# Minibinder mutations against an Actinoplanes HPt domain-containing protein

The target is an HPt domain-containing protein from Actinoplanes.

Target sequence: MEDGREGEIRTRLADIGGPEPGDGERALMARLVRSFVGKTPAGVELLGELLRGGDPEAVRDHAHSMKGSAANIGADQLAAIFREVEDAARDGAVPDPDLTIGRLAAEQALVLGLLEDVAAELERV

Starting binder, 83 residues: DSERIRRMAEALLEFFEWYLSSKDEEDYEEFRDILDFFLETFGFSPGARSEIFSAFEKMADNPENFDDFPEPFREATEAHAER

Structure prediction before any mutation:
């Protein structure tokens, strides 16, 4: 259960902004983080609707997008779940909606709080 | 530094795909606000900003053209980074 979620987030943000990001870079990174945090619950809800709809192409496309956004912000555990969904859908399988959403809900509860803390840190002068 | 501009531009492109896929007008408006902030932060000229916004609007209007997505933005950021 314990891992380096915070470290993954901070490593990715350092890759984006460099070793000494300026005020503008920090503000931009904070906006990206807050946008991800604000949109992820709705994105997960939509994935659940698509999984229940049973269309592998729609599931694949949405999971691919969510995976990219999660990886972009360093939420690597969320990205890994989205990648599993994308891979299954690419093979024509539609994962179980309840099991998949349960995994995503558990992971987002852990990582979104960390992301909110990081965004607040980026916003401090 | 040109490398920081490129890294941030790529991060923004990943979020654009997500905003576009949502089909929510509020999400797309948020993307445009973030894009505007990016362009102001790195000092893009008014002409370059106009071309970049036009490219994103065209892609948003025609999502089936993702293969061309978002070459004008990458070209503009590379040109800007070389200055």
């Amino acid at each position: 259960m314990e891992d380096g979620r915070e470290g993954e987030i901070r490593t990715r943000l350092a890759d984006i902004g460099g070793p000494e990001p300026g005020d503008g870079e920090r503000a931009l990174m904070a906006r990206l983080v807050r946008s991800f945090v604000g949109k992820t619950p709705a994105g997960v809800e939509l994935l659940g609707e698509l999984l229940r709809g049973g269309d592998p192409e729609a599931v694949r496309d949405h999971a691919h997008s969510m995976k990219g956004s999660a990886a972009n912000i360093g939420a690597d555990q969320l990205a890994a779940i989205f990648r599993e969904v994308e891979d299954a859908a690419r093979d024509g399988a539609v994962p179980d909606p309840d099991l998949t959403i349960g995994r995503l809900a558990a992971e987002q509860a852990l990582v979104l709080g960390l992301l909110e803390d990081v965004a607040a840190e980026l916003e401090r002068v | 530094d040109s490398e920081r501009i490129r890294r941030m531009a790529e991060a923004l492109l990943e979020f654009f795909e997500w905003y576009l896929s949502s089909k929510d007008e509020e999400d797309y408006e948020e993307f445009r606000d973030i894009l505007d902030f990016f362009l102001e932060t790195f000092g893009f000229s008014p002409g370059a900003r106009s071309e970049i916004f036009s490219a994103f609007e065209k892609m948003a209007d025609n999502p089936e053209n993702f293969d061309d997505f978002p070459e004008p933005f990458r070209e503009a950021t590379e040109a800007h980074a070389e200055r």

Nothing here is measured in a lab: structures and outcomes alike are computed predictions.

## Arg7→Val, Ala11→His, Glu17→Tyr and Ile34→Gln

Assessed against the target, the mutant with Arg7→Val, Ala11→His, Glu17→Tyr and Ile34→Gln is predicted to bind less strongly than the running best, here the starting design.

On the binder's first helix, Val7 loses arginine's hydrogen bond to the backbone of target Asp15, His11 hydrogen-bonds to target Arg12 and Asn72, and Tyr17 finds no steady partner. On the second helix, Gln34 only grazes target Arg31 and Leu32, where isoleucine packs. The losses may outweigh the new bonds, and the starting design stays.

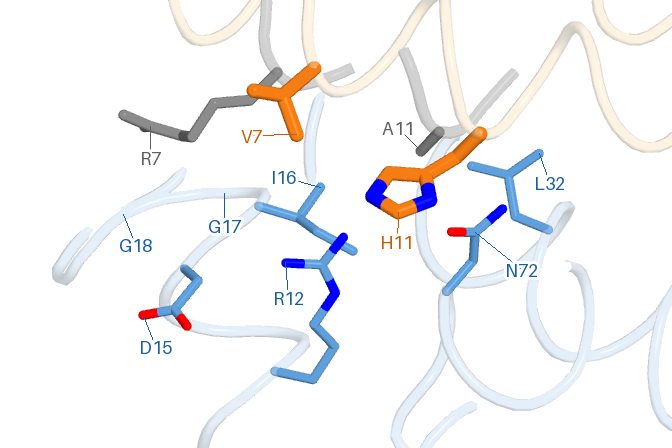
Ala11→His and Arg7→Val near target Arg12, Asp15, Ile16 and Asn72, with old side chains gray, new ones orange and target residues blue. Here and below, any dashes link polar atoms that lie close in one sampled model; the description keeps to bonds found in a majority of the models.

## Phe15→Glu

Bearing Phe15→Glu, the binder is predicted to hold the target more strongly.

Phenylalanine at this first-helix position lies against target Leu32, Phe36, Asn72 and Ile73. Glutamate keeps the Leu32 contact while adding a hydrogen bond to target Ser35 and a salt bridge to target Lys39. The site looks hydrophobic but has a polar rim, and glutamate probably suits both parts, with its methylenes against the leucine and its carboxylate at the rim. This mutant becomes the running best.

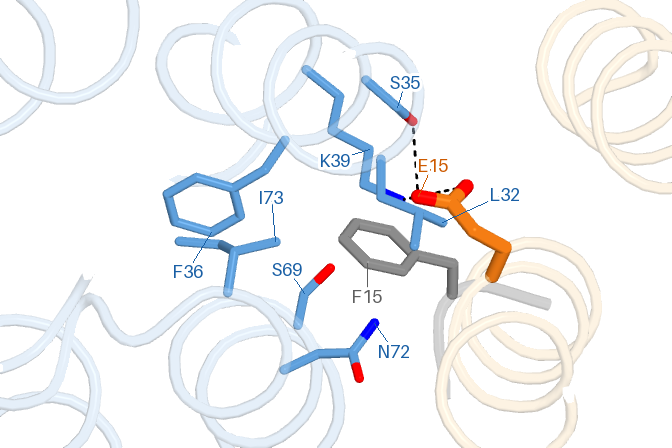
Phe15→Glu among target Leu32, Ser35, Phe36 and Lys39.

## Glu14→Arg, Glu15→Asp and Phe37→Lys

With Glu14→Arg, Glu15→Asp and Phe37→Lys, the modelled interaction is undermined.

Binder Asp15 keeps both polar links but, one methylene shorter, no longer reaches target Leu32. Binder Arg14 retains target Asn72 while losing Gly68 and Ser69, including a backbone hydrogen bond to the serine. On the second helix, Lys37 touches only target Leu28, whereas phenylalanine also covers Gly24 and Ala27. Each mutation sheds packing, so any could contribute, and none is kept.

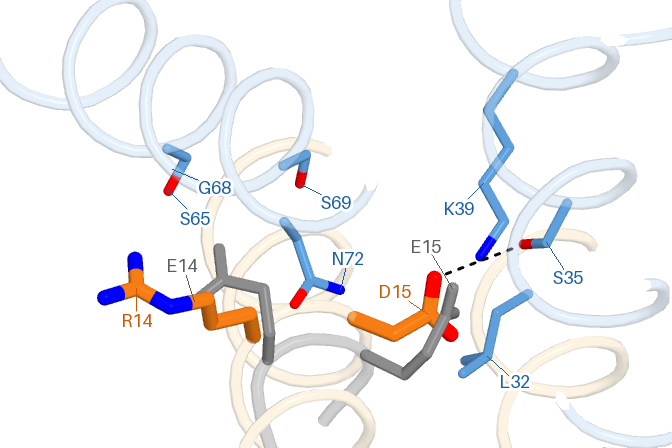
Glu15→Asp and Glu14→Arg beside target Leu32, Ser35, Lys39, Ser69 and Asn72.

## Ala11→Val

I'd call Ala11→Val a heavy loser for predicted binding.

Binder Ala11 makes a backbone hydrogen bond with target Asn72. Valine packs against target Ile16, Leu32 and Asn72, but that bond disappears. The likely reading is that the helix approaches the target too closely here to fit a branched side chain comfortably, so extra hydrophobic contact does not help. Alanine stays.

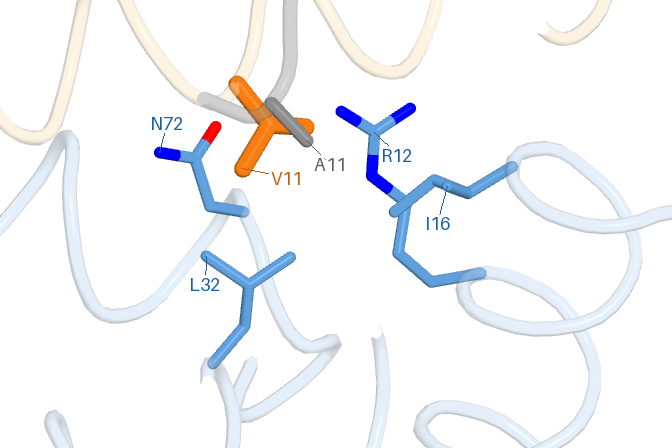
Ala11→Val near target Ile16, Leu32 and Asn72.

## Arg4→Tyr, Glu14→Phe, Phe38→Thr and Phe42→Met

Here's what Arg4→Tyr, Glu14→Phe, Phe38→Thr and Phe42→Met do to this binder: they sharply lower its predicted affinity.

The mutant cannot be placed reliably on the target, so only the old contacts offer clues. Binder Arg4 forms a salt bridge with target Glu25, which tyrosine cannot replace, and binder Glu14 hydrogen-bonds to the backbone of target Ser69. Binder Phe38 and Phe42 rest on target Leu28 and Glu25, respectively. Disturbing both helices at once may be too much, and the set is dropped.

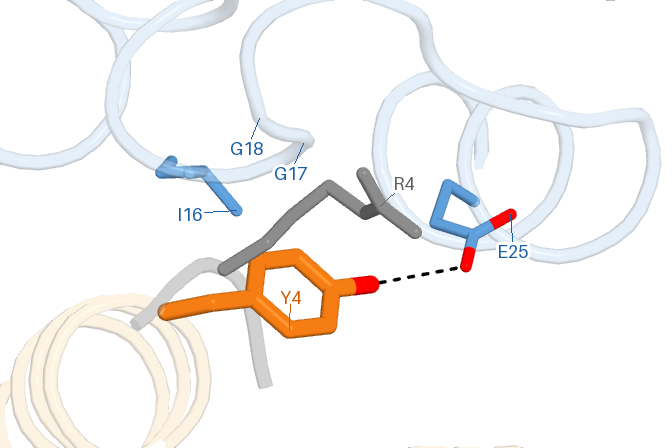
Arg4→Tyr near target Gly17 and Glu25.

## Phe38→Tyr

In its computed binding to the target, the Phe38→Tyr mutant is about as strong as the running best.

Either ring leans from the second helix onto target Leu28, and the added hydroxyl finds no partner on the target. The aromatic ring appears to do the work, so phenylalanine remains.

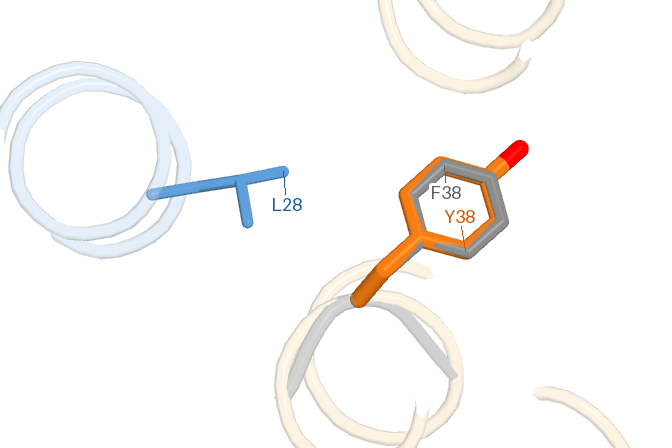
Phe38→Tyr beside target Leu28.

## Trp18→Leu

Carrying Trp18→Leu, the binder is expected to bind the target much less strongly.

On the first helix, Trp18 spans target Lys39, Ser65 and Met66, while leucine reaches only the first two. Nearby, binder Ser21 trades a hydrogen bond with target Ser65 for one with His62, and binder Glu17 gains one with target His64. The broad indole may help seat this part of the helix, though the contacts only partly explain so large a drop. Tryptophan stays.

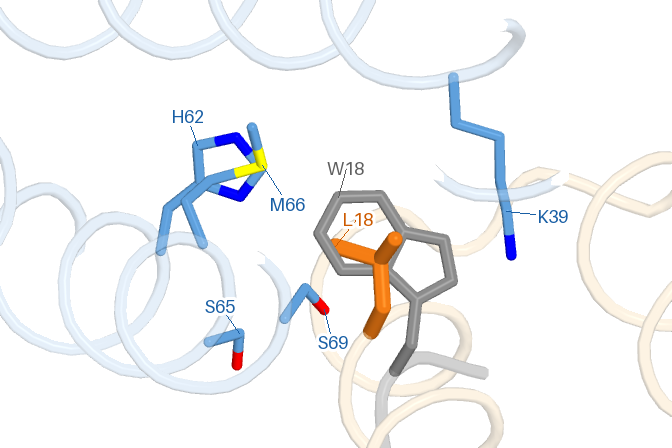
Trp18→Leu near target Lys39, Ser65 and Met66.

## Arg7→Lys

Under Arg7→Lys, the predicted interaction is essentially undisturbed.

Lysine reproduces both arginine's packing and its salt bridge with target Asp15. A long, positively charged side chain of either kind seems adequate beside this acidic residue. The running best keeps arginine.

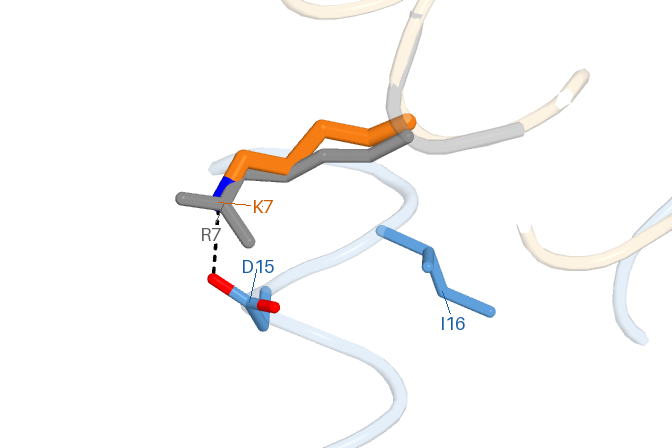
Arg7→Lys beside target Asp15 and Ile16.

## Ala11→Gln, Glu30→Pro, Phe37→Glu and Phe42→Met

I'd call Ala11→Gln, Glu30→Pro, Phe37→Glu and Phe42→Met, taken together, a major loser for modelled binding.

No dependable bound arrangement emerges, and there are several suspects. Glutamine adds bulk where binder Ala11 meets target Asn72. Proline removes binder Glu30's hydrogen bond to target Ser35 and may distort the second helix. Binder Glu37 brings charge to a position facing nonpolar target Ala27 and Leu28, and Met42 removes the ring beside target Glu25. None is carried forward.

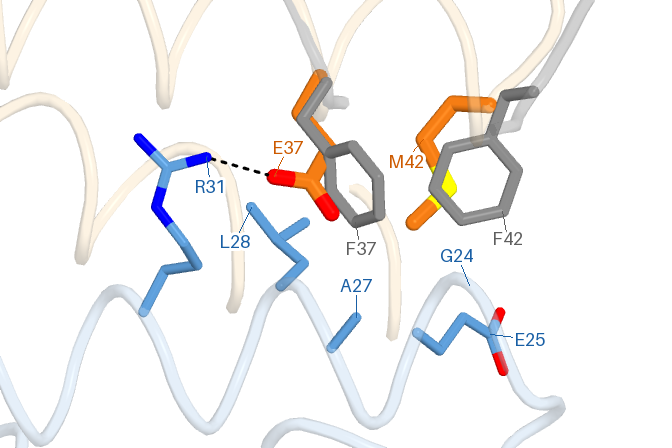
Phe37→Glu and Phe42→Met near target Gly24, Glu25, Ala27 and Leu28.

## Arg4→Lys, Phe16→Ala and Trp18→Tyr

Here's the effect of Arg4→Lys, Phe16→Ala and Trp18→Tyr: they lower predicted affinity.

The contacts do not explain it well. Binder Lys4 keeps the salt bridge to target Glu25 and adds a hydrogen bond to the backbone of target Gly17. Binder Tyr18 touches the same target residues as tryptophan, and position 16 has no steady target contact before or after. Losing the Phe16 ring could loosen the binder's own packing, or tyrosine could fill its site less well. The running best is unchanged.

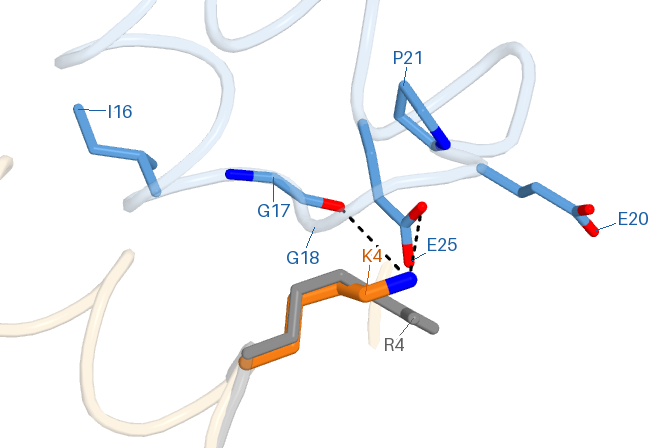
Arg4→Lys beside target Gly17 and Glu25.

## Glu14→Met, Asp33→Glu and Phe42→Gln

The mutant combining Glu14→Met, Asp33→Glu and Phe42→Gln is computed to bind far less strongly than the running best.

Binder Met14 still meets target Gly68 and Asn72 but cannot preserve glutamate's hydrogen bond to the Ser69 backbone. Binder Gln42 merely brushes target Glu25, against which phenylalanine rests, and Glu33 loses an already faint contact with target Arg31. Positions 14 and 42 seem the likelier causes, although neither is isolated. All three mutations are discarded.

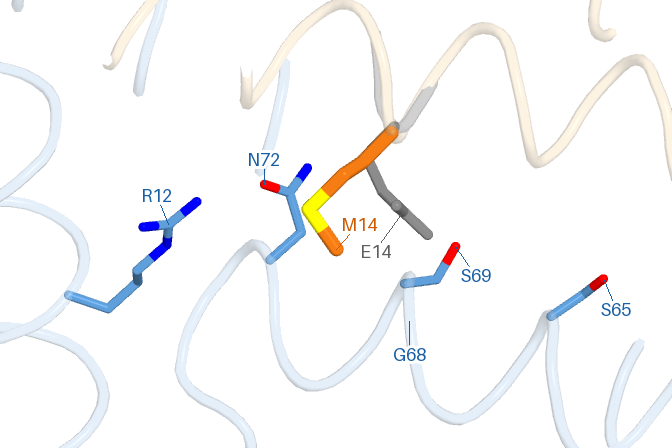
Glu14→Met near target Gly68, Ser69 and Asn72.

## Arg4→Lys, Tyr19→Asp and Phe37→Leu

Bearing Arg4→Lys, Tyr19→Asp and Phe37→Leu, the binder has a stronger predicted grip on the target.

Binder Tyr19 has no steady target contact in the running best, whereas Asp19 forms a salt bridge with target Lys39, joining binder Glu15 around that positive charge. Binder Lys4 again engages target Glu25 and the Gly17 backbone. Binder Leu37 gives up target Gly24 but preserves hydrophobic contact with Ala27 and Leu28.

The new salt bridge is an attractive explanation, but the credit belongs to the set. Lys4 also appears in the preceding Phe16→Ala combination, so its extra hydrogen bond guarantees nothing. All three mutations enter the running best.

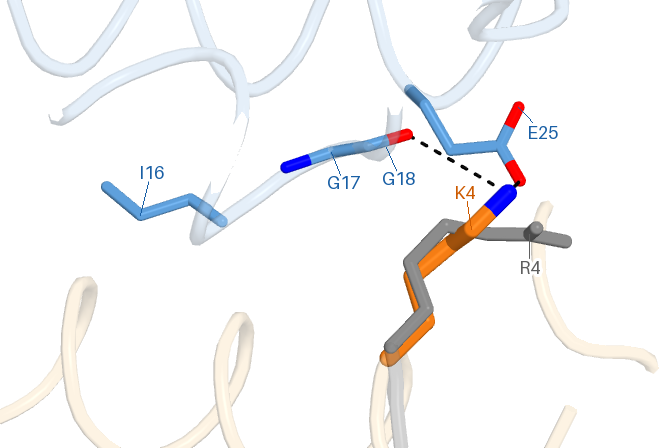
Arg4→Lys with target Ile16, Gly17, Gly18 and Glu25.

## Ala11→Met, Glu14→Asn, Leu37→Met and Thr41→Arg

Due to Ala11→Met, Glu14→Asn, Leu37→Met and Thr41→Arg, the computed interaction is severely undermined.

Binder Met11 keeps the backbone bond to target Asn72 and reaches Leu32, but binder Glu15 loses its hydrogen bonds to target Ser35 and the Phe36 backbone. Bulk at position 11 may displace this residue one helical turn away. Binder Asn14 also loses target Gly68, and Arg41 loses threonine's contacts with target Glu25 and Leu28, while Met37 adds target Arg31. The set is not adopted.

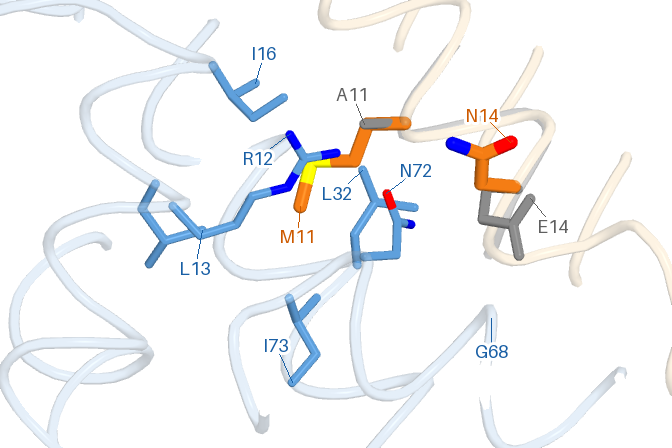
Ala11→Met and Glu14→Asn near target Ile16, Leu32, Gly68 and Asn72.

## Arg7→Lys, Met8→Ala, Leu12→Glu and Phe38→Val

I'd call the combination of Arg7→Lys, Met8→Ala, Leu12→Glu and Phe38→Val a severe loser for expected binding.

Its placement on the target is too uncertain to read. In the running best, binder Met8 covers target Ile16, Glu25, Leu28 and Met29, while binder Leu12 meets target Leu32 and binder Phe38 meets target Leu28. Shrinking two of these and charging the third probably dismantles the hydrophobic center of the interface. Lys7, neutral on its own earlier, is a less likely cause. None is retained.

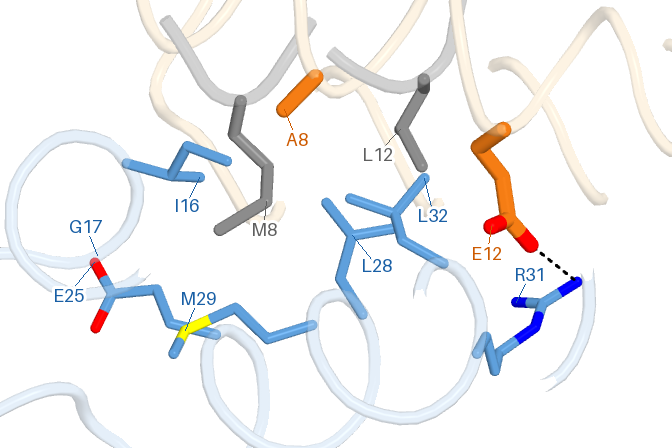
Met8→Ala and Leu12→Glu near target Ile16, Leu28, Met29 and Leu32.

## Arg7→His, Glu30→Phe and Thr41→Asp

Here's what Arg7→His, Glu30→Phe and Thr41→Asp do together: they greatly reduce predicted affinity.

The mutant's position on the target is unresolved. Binder Thr41 sits against target Gly24, Glu25 and Leu28, where aspartate could be repelled by the glutamate. Histidine is shorter than binder Arg7 and may miss the backbone of target Asp15. Binder Glu30 only skims target Arg31, Ser35 and Lys39, though phenylalanine seems ill suited to those polar neighbors. The running best stands.

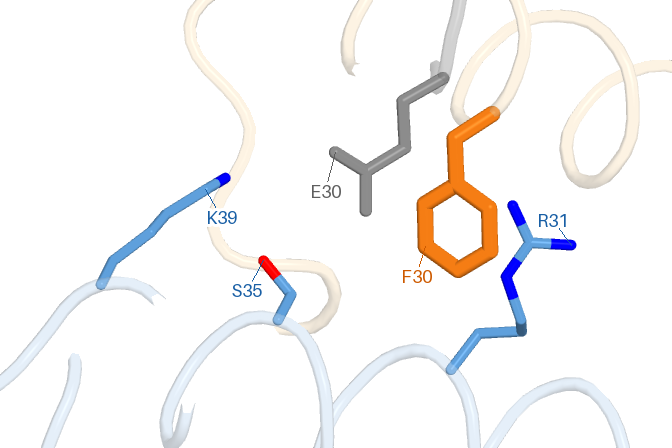
Glu30→Phe near target Arg31, Ser35 and Lys39, with the mutant laid onto the earlier design's pose.

## Ile5→Val, Arg7→Lys, Glu14→Gln and Phe42→Tyr

Assessed for binding, the mutant with Ile5→Val, Arg7→Lys, Glu14→Gln and Phe42→Tyr is predicted to be stronger than the running best.

Binder Tyr42 keeps a ring against target Glu25 and adds a hydrogen bond, so this hydroxyl, unlike that of Tyr38, has a partner. Binder Lys7 exchanges a backbone hydrogen bond for a salt bridge with target Asp15. Binder Gln14 preserves contact with target Gly68 and Asn72, and position 5 stays off the interface. Tyr42 is a plausible contributor but is never tested alone. All four are carried forward.

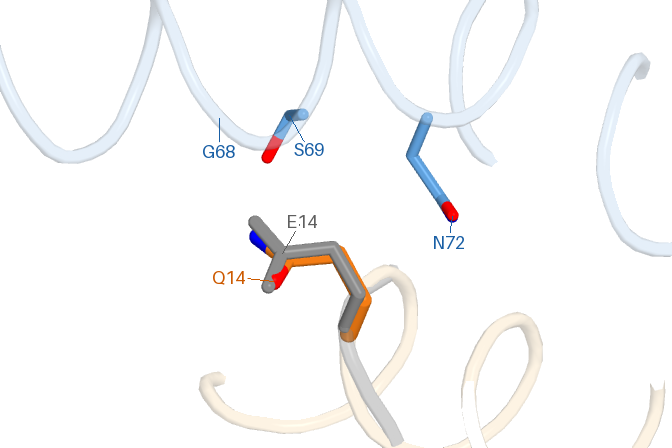
Glu14→Gln beside target Gly68, Ser69 and Asn72.

## Glu17→Lys, Trp18→Tyr and Asp33→Glu

With Glu17→Lys, Trp18→Tyr and Asp33→Glu, the binder is modelled as binding less strongly.

Binder Trp18 now has no steady target contact, and tyrosine gains one with target Ser65. Position 17 remains unengaged, and position 33 still just grazes target Arg31. Binder Ala11 loses target Leu32, while binder Gln14 gains a hydrogen bond to the backbone of target Gly68. These small shifts offer no clear explanation, and the mutations are left out.

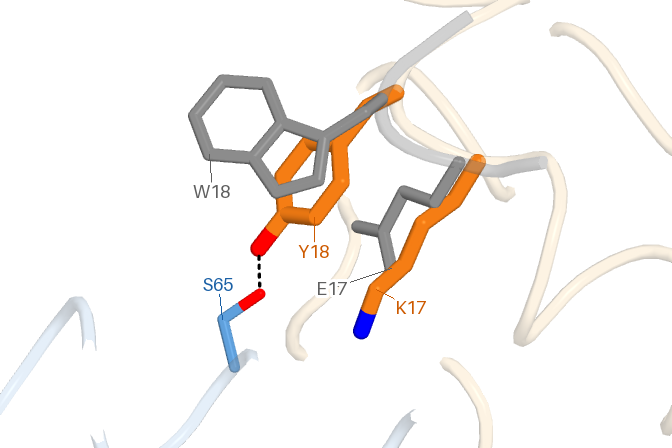
Trp18→Tyr and Glu17→Lys near target Ser65.

## The overall best design

The best design carries Arg4→Lys, Ile5→Val, Arg7→Lys, Glu14→Gln, Phe15→Glu, Tyr19→Asp, Phe37→Leu and Phe42→Tyr. Its interface is confidently modelled, and its predicted binding is far stronger than the starting design's.

Best sequence: DSEKVRKMAEALLQEFEWDLSSKDEEDYEEFRDILDLFLETYGFSPGARSEIFSAFEKMADNPENFDDFPEPFREATEAHAER

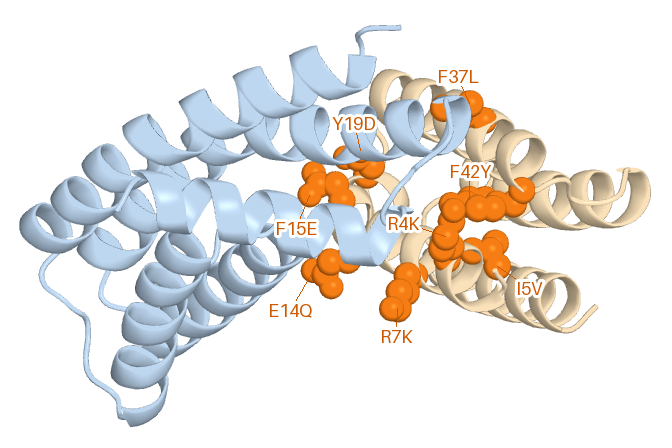
The whole final complex, with the target pale blue, the binder pale orange and side chains that differ from the start as orange spheres.

## What this target wants

The predictions favor a hydrophobic center with matched charges around it. Binder Met8, Leu12, Leu37 and Phe38 cover the patch formed by target Ile16, Ala27, Leu28 and Leu32, and tyrosine serves equally at 38. Binder position 11 is best left as alanine, close to target Asn72.

Around that center, the clearest gain is binder Glu15, which links target Leu32, Ser35 and Lys39. The other favored choices come from combinations: Asp19 toward target Lys39, Lys4 and Tyr42 toward target Glu25, and Gln14 beside target Gly68 and Asn72. Binder position 7 suits lysine or arginine facing target Asp15.

The predictions argue against enlarging binder Ala11 or replacing Trp18, even though the tryptophan's contacts fade. With less certainty, since these mutations come in groups, they also disfavor shrinking or charging the hydrophobic center, putting a charge in place of Thr41 and removing the ring at 42.